User: The target is chondroitin polymerase from Bacteroidota, possibly a single domain of it: MTASLIIATYNWPRALKLVLESALKQTVLPDEILIADDGSTSETKNLVEEFQQKTSLPIHHIWHEDDGFRLSEIRNKSIKAAKSDYIIQVDGDTVLHPDFVKNHLHLAETNTFLSGSRVLLSEEVSKIAEQEILIKFSPFSKGIKNRFNATYLPLLNVFRKPKNEPLEKLIFQVRGCNMSFWKKDLLEVNGYNEDIRGWGREDSEIALRLLKKGVGFKKIKNAAIQYHLHHKEAPKNQLPFNDQLLNEAKKMKAFTTRNGIEKL

The starting binder is a nanobody: EVQLVESGGGVVQPGGSLRLSCAASGFTFSPKYMSWVRQAPGKGPEWVSSITQFGGITLYADSVKGRFTISRDNSKNTLYLQMNSLRPEDTALYYCAKESSNRGIPFDYSSQGTLVTVSS

This is the structural model for those sequences.
């Protein structure tokens, strides 16, 4: 199976550098990297070009103009451009464990999407990582906030099956910064709902539609580990709208969105 | 240049109705969430209502729910606010606001607005 790694970013090239360094040091490399760039300035473009020159691994810069928080739209553009069978999705501030890609690929199942968890780094450790280009951490490192999530125990997932819980609960167990999907399944639901703007619910809403289509959800624990750099919280002023959009999707029989990869 | 031009304000008695309009230009209207914000004399700005880009979802402040109706006509680049059962406490300068292109600011709005005065 082939894999595309999609990295979402906006105007934080120091963080993106760490994520790209960790992606290039994976024990199993993706077949391509796509940078889903939600309108960063030229500093980000220069960084991506620097990495494109350093490696033979294809790195594609998917960019659109800076016009607000449009994560759903830039992810859809990147999914459409991806050439691989399998999509691994992370954020540009989540540094990857060396086996991150390997774990997603080994745990992949037909008609199933995955979500892992994240390890939260303190502000102090995050600054040091940016300054020193530090991409390796352990569960015993100073400044780890949720140490159990940092413990690498991939065999715990060998017998895990897709969750059998109400859709209304499952959709809040996903982490958009750590998910993987079959590209076929994403296309069949028409990707992300681009009506969702600003922070929140885009991951829950696509998960809902995948589940409605009959795609299973499997949570990964103690594998596919990523380290989330500390940052200021995004404004949440759009969350009430996004909650209503999610509620509309719950009520509909259809599992495709009208405002997705294709405009229906 | 982004322009939002409000109209339809005026003086009305309690229980009356007004319809506000906002003509938009200088940006692509249809993909933007649109909002109404009001500022009463001596108070800070108060969010009133918002509508999604295709009009499928509307939100209202509790103080206006059931009395005000937000709508939009994307073919005319126009936002509307139908205000019914007006009360003296609805007296304010009303501003049209668009979804901001700047992530640090939730909405962009005009400095002009349209004045609504509800008095007997």
């Amino acid at each position: 199976m082939t894999a595309s790694l999609i990295i979402a970013t906006y105007n934080w090239p120091r963080a993106l550098k760490l994520v790209l360094e960790s992606a290039l040091k994976q024990t199993v490399l993706p077949d391509e990297i796509l940078i889903a760039d939600d309108g960063s300035t030229s500093e980000t473009k220069n960084l991506v070009e620097e990495f494109q020159q350093k490696t033979s691994l294809p790195i594609h810069h998917i960019w659109h103009e800076d016009d607000g928080f449009r994560l759903s739209e830039i992810r859809n553009k990147s999914i459409k451009a991806a050439k691989s069978d399998y999509i691994i999705q992370v954020d540009g501030d989540t540094v990857l464990h060396p086996d991150f890609v390997k774990n997603h690929l080994h745990l992949a199942e037909t008609n199933t999407f995955l979500s892992g968890s994240r390890v939260l780094l303190s502000e102090e450790v995050s600054k040091i990582a940016e300054q020193e280009i530090l991409i390796k951490f352990s569960p015993f490192s100073k400044g780890i906030k949720n140490r159990f999530n940092a413990t690498y125990l991939p065999l715990l997932n060998v017998f895990r099956k897709p969750k059998n819980e109400p859709l209304e609960k499952l959709i809040f167990q996903v982490r958009g910064c750590n998910m993987s999907f079959w590209k076929k399944d994403l296309l069949e639901v028409n990707g992300y709902n681009e009506d969702i703007r600003g922070w929140g619910r885009e991951d829950s809403e696509i998960a809902l539609r995948l589940l409605k289509k009959g795609v299973g959800f499997k949570k990964i624990k103690n594998a596919a580990i990523q380290y989330h750099l500390h940052h200021k919280e995004a404004p949440k002023n759009q969350l009430p709208f996004n909650d209503q959009l999610l509620n509309e999707a719950k009520k509909m029989k259809a599992f495709t969105t009208r405002n997705g990869i294709e405009k229906l | 240049e982004v322009q939002l031009v409000e109209s339809g304000g005026g003086v009305v008695q309690p229980g009356g109705s007004l319809r506000l309009s906002c003509a938009a230009s200088g940006f692509t209207f249809s993909p933007k969430y649109m909002s109404w914000v009001r500022q009463a004399p001596g108070k800070g700005p108060e969010w009133v209502s918002s509508i999604t880009q295709f009009g499928g979802i509307t939100l209202y402040a509790d103080s206006v729910k059931g009395r005000f109706t937000i709508s939009r006509d994307n073919s005319k680049n126009t936002l509307y606010l139908q205000m019914n059962s007006l009360r003296p406490e609805d007296t304010a300068l009303y501003y049209c606001a668009k979804e901001s292109s700047n992530r640090g600011i939730p909405f962009d709005y005009s400095s002009q607005g349209t004045l609504v005065t509800v008095s007997s």

Where does it sit on the target?

Model: It spans several target loops, including the acidic D38, D67 and D195, the basic R197 and the aromatic Y10 and F69, and reaches a helix bearing F241, Q244 and L245. Numbering runs sequentially along each chain, not by an antibody scheme. All structures and binding changes here are computed, not measured. Each variant is compared with the parent, the best design so far.

User: What does I57Y/R103L do to the nanobody?

Model: It is predicted to weaken binding. In the parent, I57 rests against target L245, while R103 lies against target Y10, G68 and F69 and forms a salt bridge and a backbone hydrogen bond with D38. Leucine cannot supply those polar bonds, but the variant has no reliable bound structure, and either mutation could be responsible.

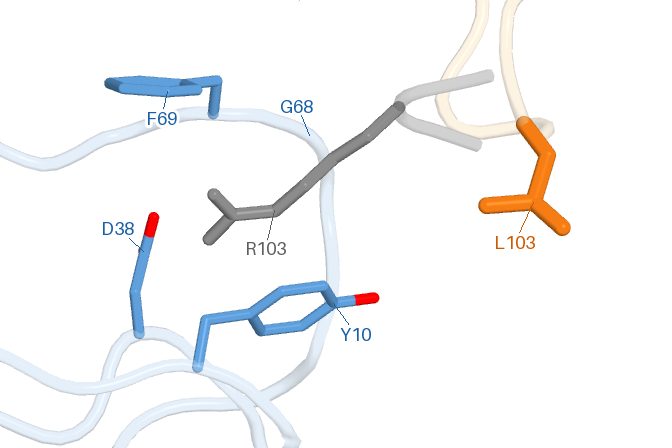
R103L is overlaid on the parent's pose, with the old side chain gray, the new one orange and target Y10, D38, G68 and F69 blue. Throughout, dashed lines are the polar contacts of just the one model drawn; the text counts only contacts that most of the models share.

User: And R103E alone?

Model: Computed binding goes down. The glutamate's placement is uncertain, but it brings a negative charge to a position that pairs with target D38. Losing that attraction, and perhaps the packing against the aromatic rings, is a plausible cause.

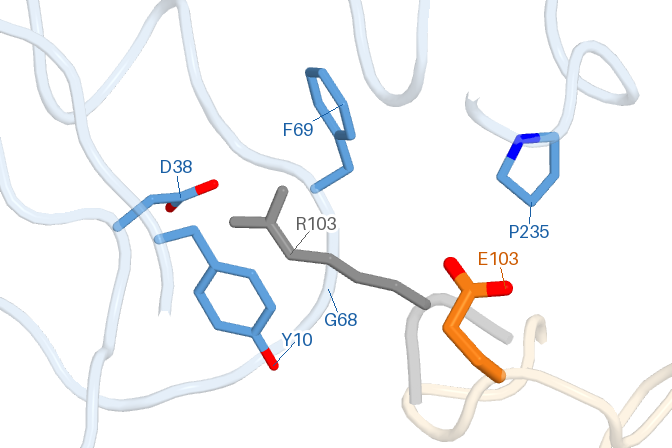
R103E is overlaid on the parent's pose near target Y10, D38, G68 and F69.

User: How does F54N/S101L fare?

Model: The calculation disfavors it. The parent's F54 leans on target N259, and S101 hydrogen-bonds to target D67 while pairing backbone to backbone with G68. The mutations remove an aromatic ring and a hydroxyl together, and with no dependable pose, their effects cannot be separated.

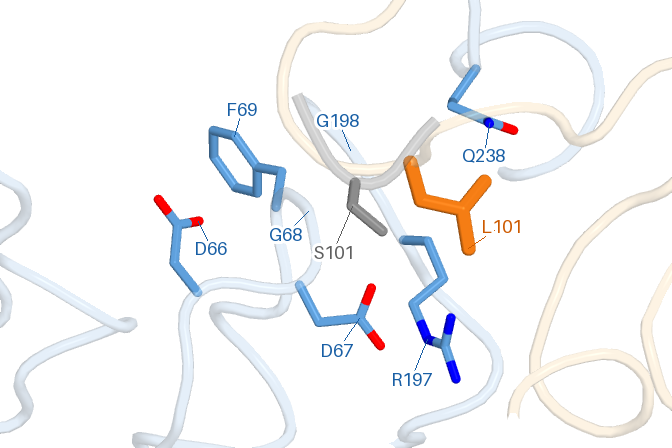
S101L is superimposed on the parent's pose beside target D66, D67, G68 and F69.

User: What about Q53Y/R103M?

Model: It underperforms in silico. Binder Q53 only grazes target D195, R197 and N259 in the parent. Methionine keeps some of arginine's length but cannot form the salt bridge to target D38. That may matter, though the new contacts are unresolved and the tyrosine could contribute.

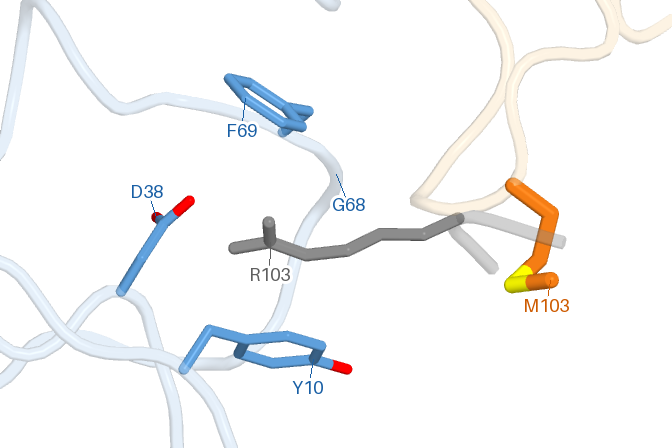
R103M is shown with target Y10, D38, G68 and F69.

User: What happens with L59I?

Model: Predicted binding weakens. Binder L59 sits against F241 and Q244 on the target helix. Isoleucine is similarly hydrophobic but branches closer to the backbone, so shape probably matters here. No trustworthy structure of the variant is available to confirm this.

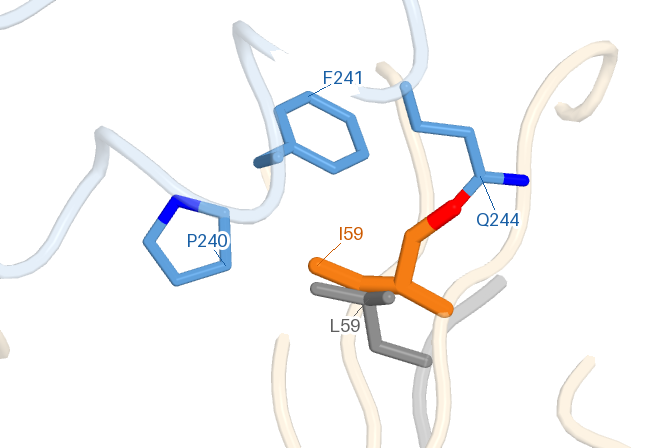
L59I is shown beside target P240, F241 and Q244.

User: And P31T/S101H?

Model: This pair is disfavored by the calculation. Binder P31 only brushes target R197, although proline may stiffen its loop. Histidine is much bulkier than the serine that bonds to target D67 and might crowd it. Both ideas are inferences, since the variant cannot be placed with confidence.

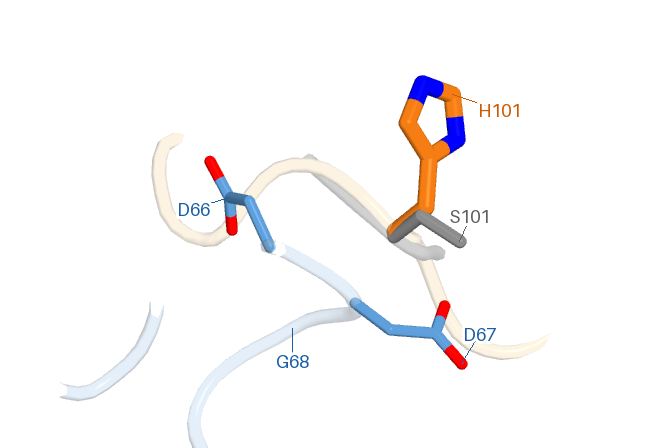
S101H appears with target D66, D67 and G68.

User: What does L59I/S101N give?

Model: Computed binding drops. The mutations alter the side chains meeting target F241 and Q244 on the helix and D67 in the loop, and the new arrangement is uncertain. Because L59I is disfavored alone, this says little about asparagine at 101.

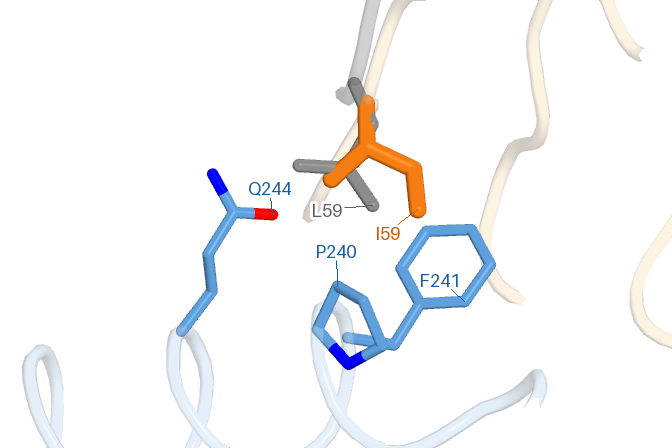
The L59I mutation of this pair is drawn with target P240, F241 and Q244.

User: How about Y33E/L59N?

Model: It is predicted to weaken binding. The parent's Y33 hydrogen-bonds to the backbone of target D195. Glutamate might be repelled by that aspartate, while asparagine at 59 offers target F241 less hydrophobic surface. The prediction settles on no clear pose to distinguish these explanations.

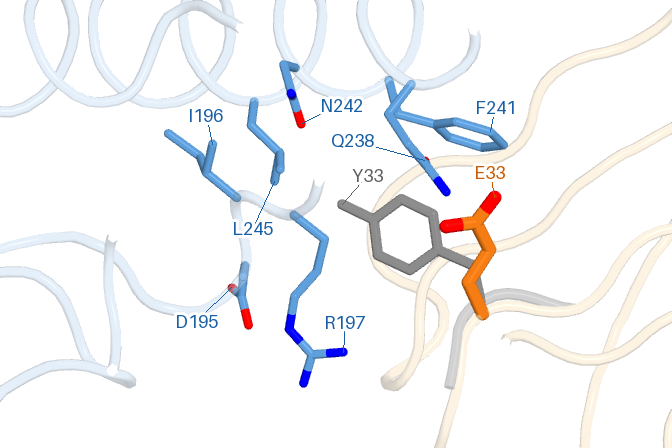
Y33E is laid over the parent's pose near target D195, R197 and F241.

User: And I51F/R103T?

Model: It underperforms the parent in silico. Binder I51 has no persistent target contact, so any effect there may be indirect. Threonine lacks the reach and charge that R103 uses at target Y10, F69 and D38, though the variant's own contacts are unknown.

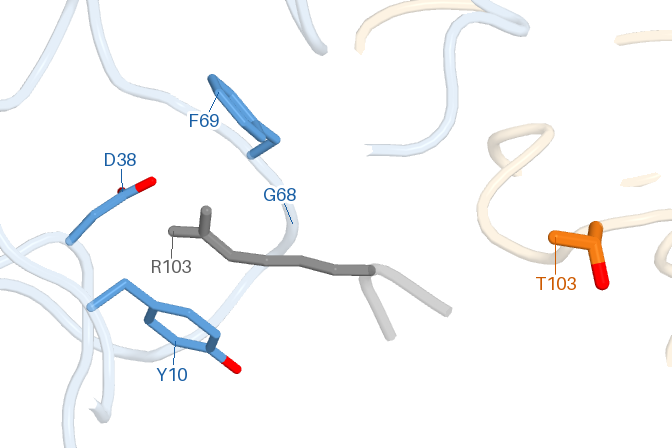
R103T is overlaid on the parent's pose with target Y10, D38, G68 and F69.

User: What does G56Y/P106F do?

Model: Computed binding goes up, and this variant becomes the parent. Binder G56 has no steady contact, whereas Y56 lies against target R258 and N259. At 106, proline's contact with target N237 gives way to phenylalanine's with Q238 and F241. Binder Q53 also gains a hydrogen bond to target N259. The rings plausibly cover more target surface, but neither mutation can be credited alone.

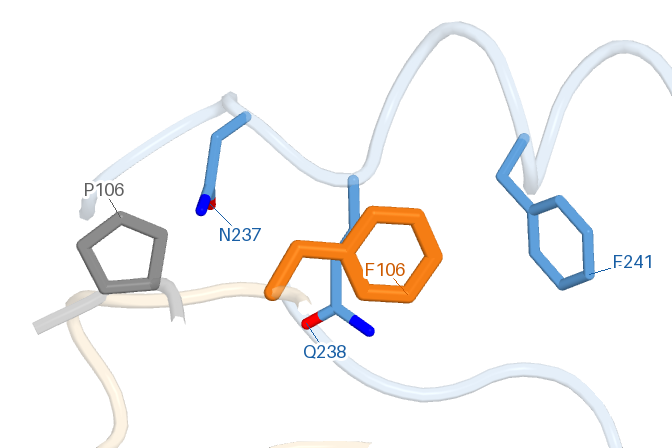
P106F is shown with target N237, Q238 and F241.

User: How does Q53R/F54W fare on that parent?

Model: It is strongly disfavored by the calculation. In this parent, Q53 hydrogen-bonds to target R197 and N259, and F54 rests on target N259 and K263. The variant has no reliable pose, but arginine would put positive charge near R197, and tryptophan may be too large for the space.

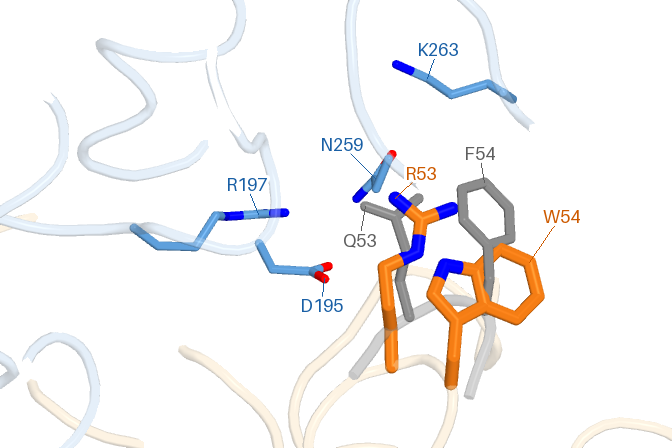
Q53R/F54W is drawn with target D195, R197, N259 and K263.

User: What about S50V/Y56W?

Model: It is predicted to strengthen binding, and both mutations carry forward. Binder S50 scarcely reaches target F241, while V50 packs against it. W56 keeps the tyrosine's partners, target R258 and N259. Elsewhere, binder I57 gains contact with target D195 as T52 loses it, and Q53 loses its hydrogen bond to N259. Better hydrophobic packing may outweigh those losses, though each mutation's share is unknown.

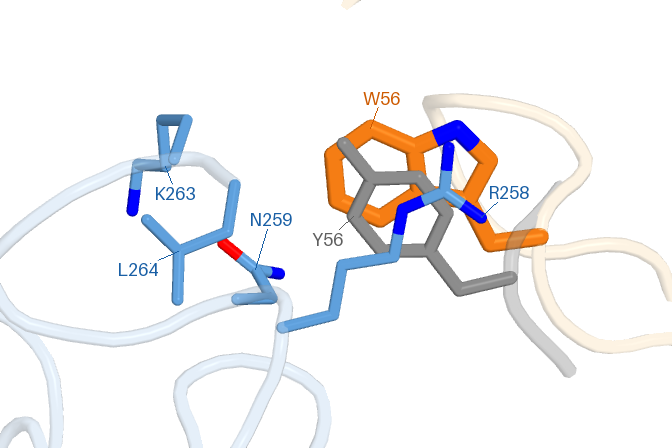
Y56W appears beside target R258, N259, K263 and L264.

User: And P31W/R103I?

Model: Computed binding falls sharply. In the current parent, the backbone of P31 hydrogen-bonds to target R197. R103 keeps its aromatic neighbors and salt bridge to target D38, and bonds to the backbone of G68. Isoleucine cannot reproduce those polar interactions, and tryptophan may disturb the loop around 31, but the new contacts cannot be assigned.

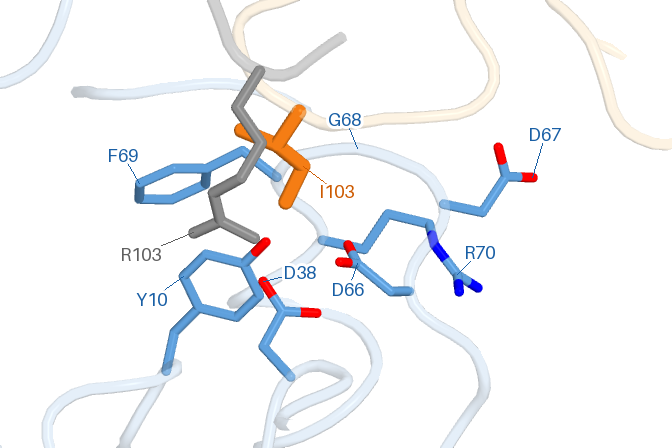
R103I is superimposed on the parent's pose near target Y10, D38, G68 and F69.

User: What does Y33I do?

Model: It outperforms the parent in silico and is kept. Binder Y33 contacts target D195, R197 and F241, with a hydrogen bond to the D195 backbone. I33 retains only the packing on R197 and F241. Meanwhile, binder T52 regains target D195 as I57 loses it, Q53 recovers its hydrogen bond to target N259, and W56 reaches target K263. The smaller side chain may let its neighbors settle more closely, making up for the lost bond.

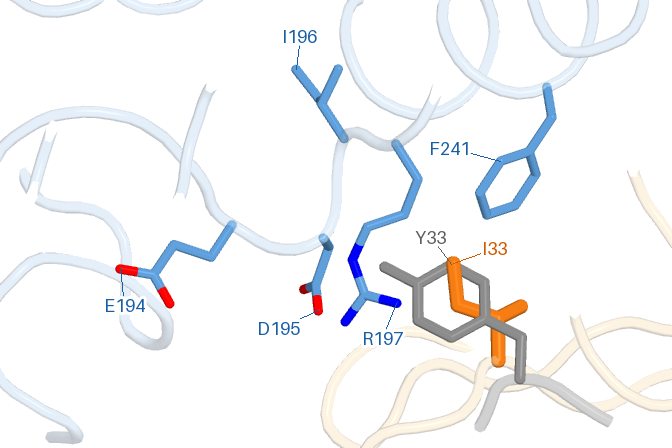
Y33I is shown with target D195, R197 and F241.

User: Which design ranks highest overall?

Model: The one carrying Y33I/S50V/G56W/P106F, which has a confidently predicted interface and far better computed binding than the start: EVQLVESGGGVVQPGGSLRLSCAASGFTFSPKIMSWVRQAPGKGPEWVSVITQFGWITLYADSVKGRFTISRDNSKNTLYLQMNSLRPEDTALYYCAKESSNRGIFFDYSSQGTLVTVSS

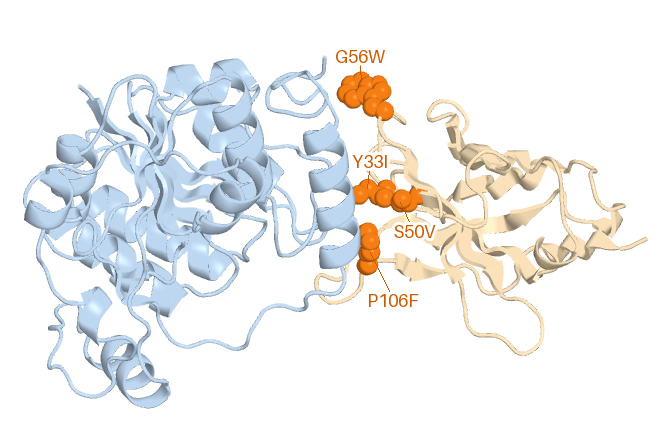
The whole final complex shows the target in pale blue, the binder in pale orange and the Y33I/S50V/G56W/P106F side chains as orange spheres.

User: What does this target want from a binder?

Model: The predictions favor hydrophobic side chains around target F241, supplied by binder I33, V50, L59 and F106. Shape appears to count, since isoleucine beats tyrosine at 33 and leucine beats isoleucine at 59. They also favor designs with a large aromatic at 56, which joins F54 against the target loop around N259 and K263, although the support for 50, 56 and 106 comes from paired mutations.

The polar contacts of the favored design come from binder R103 at target D38, the small S101 and positive K32 at target D67, E99 at target R197, and the neutral Q53 at target R197 and N259. The case for K32 and E99 rests on modelled contacts alone.

The calculations argue against replacing R103 or enlarging S101, since every such variant ranks lower, though only R103E is examined alone. They also argue against Y33E/L59N and, strongly, against Q53R/F54W, which adds charge and bulk beside the target's basic residues.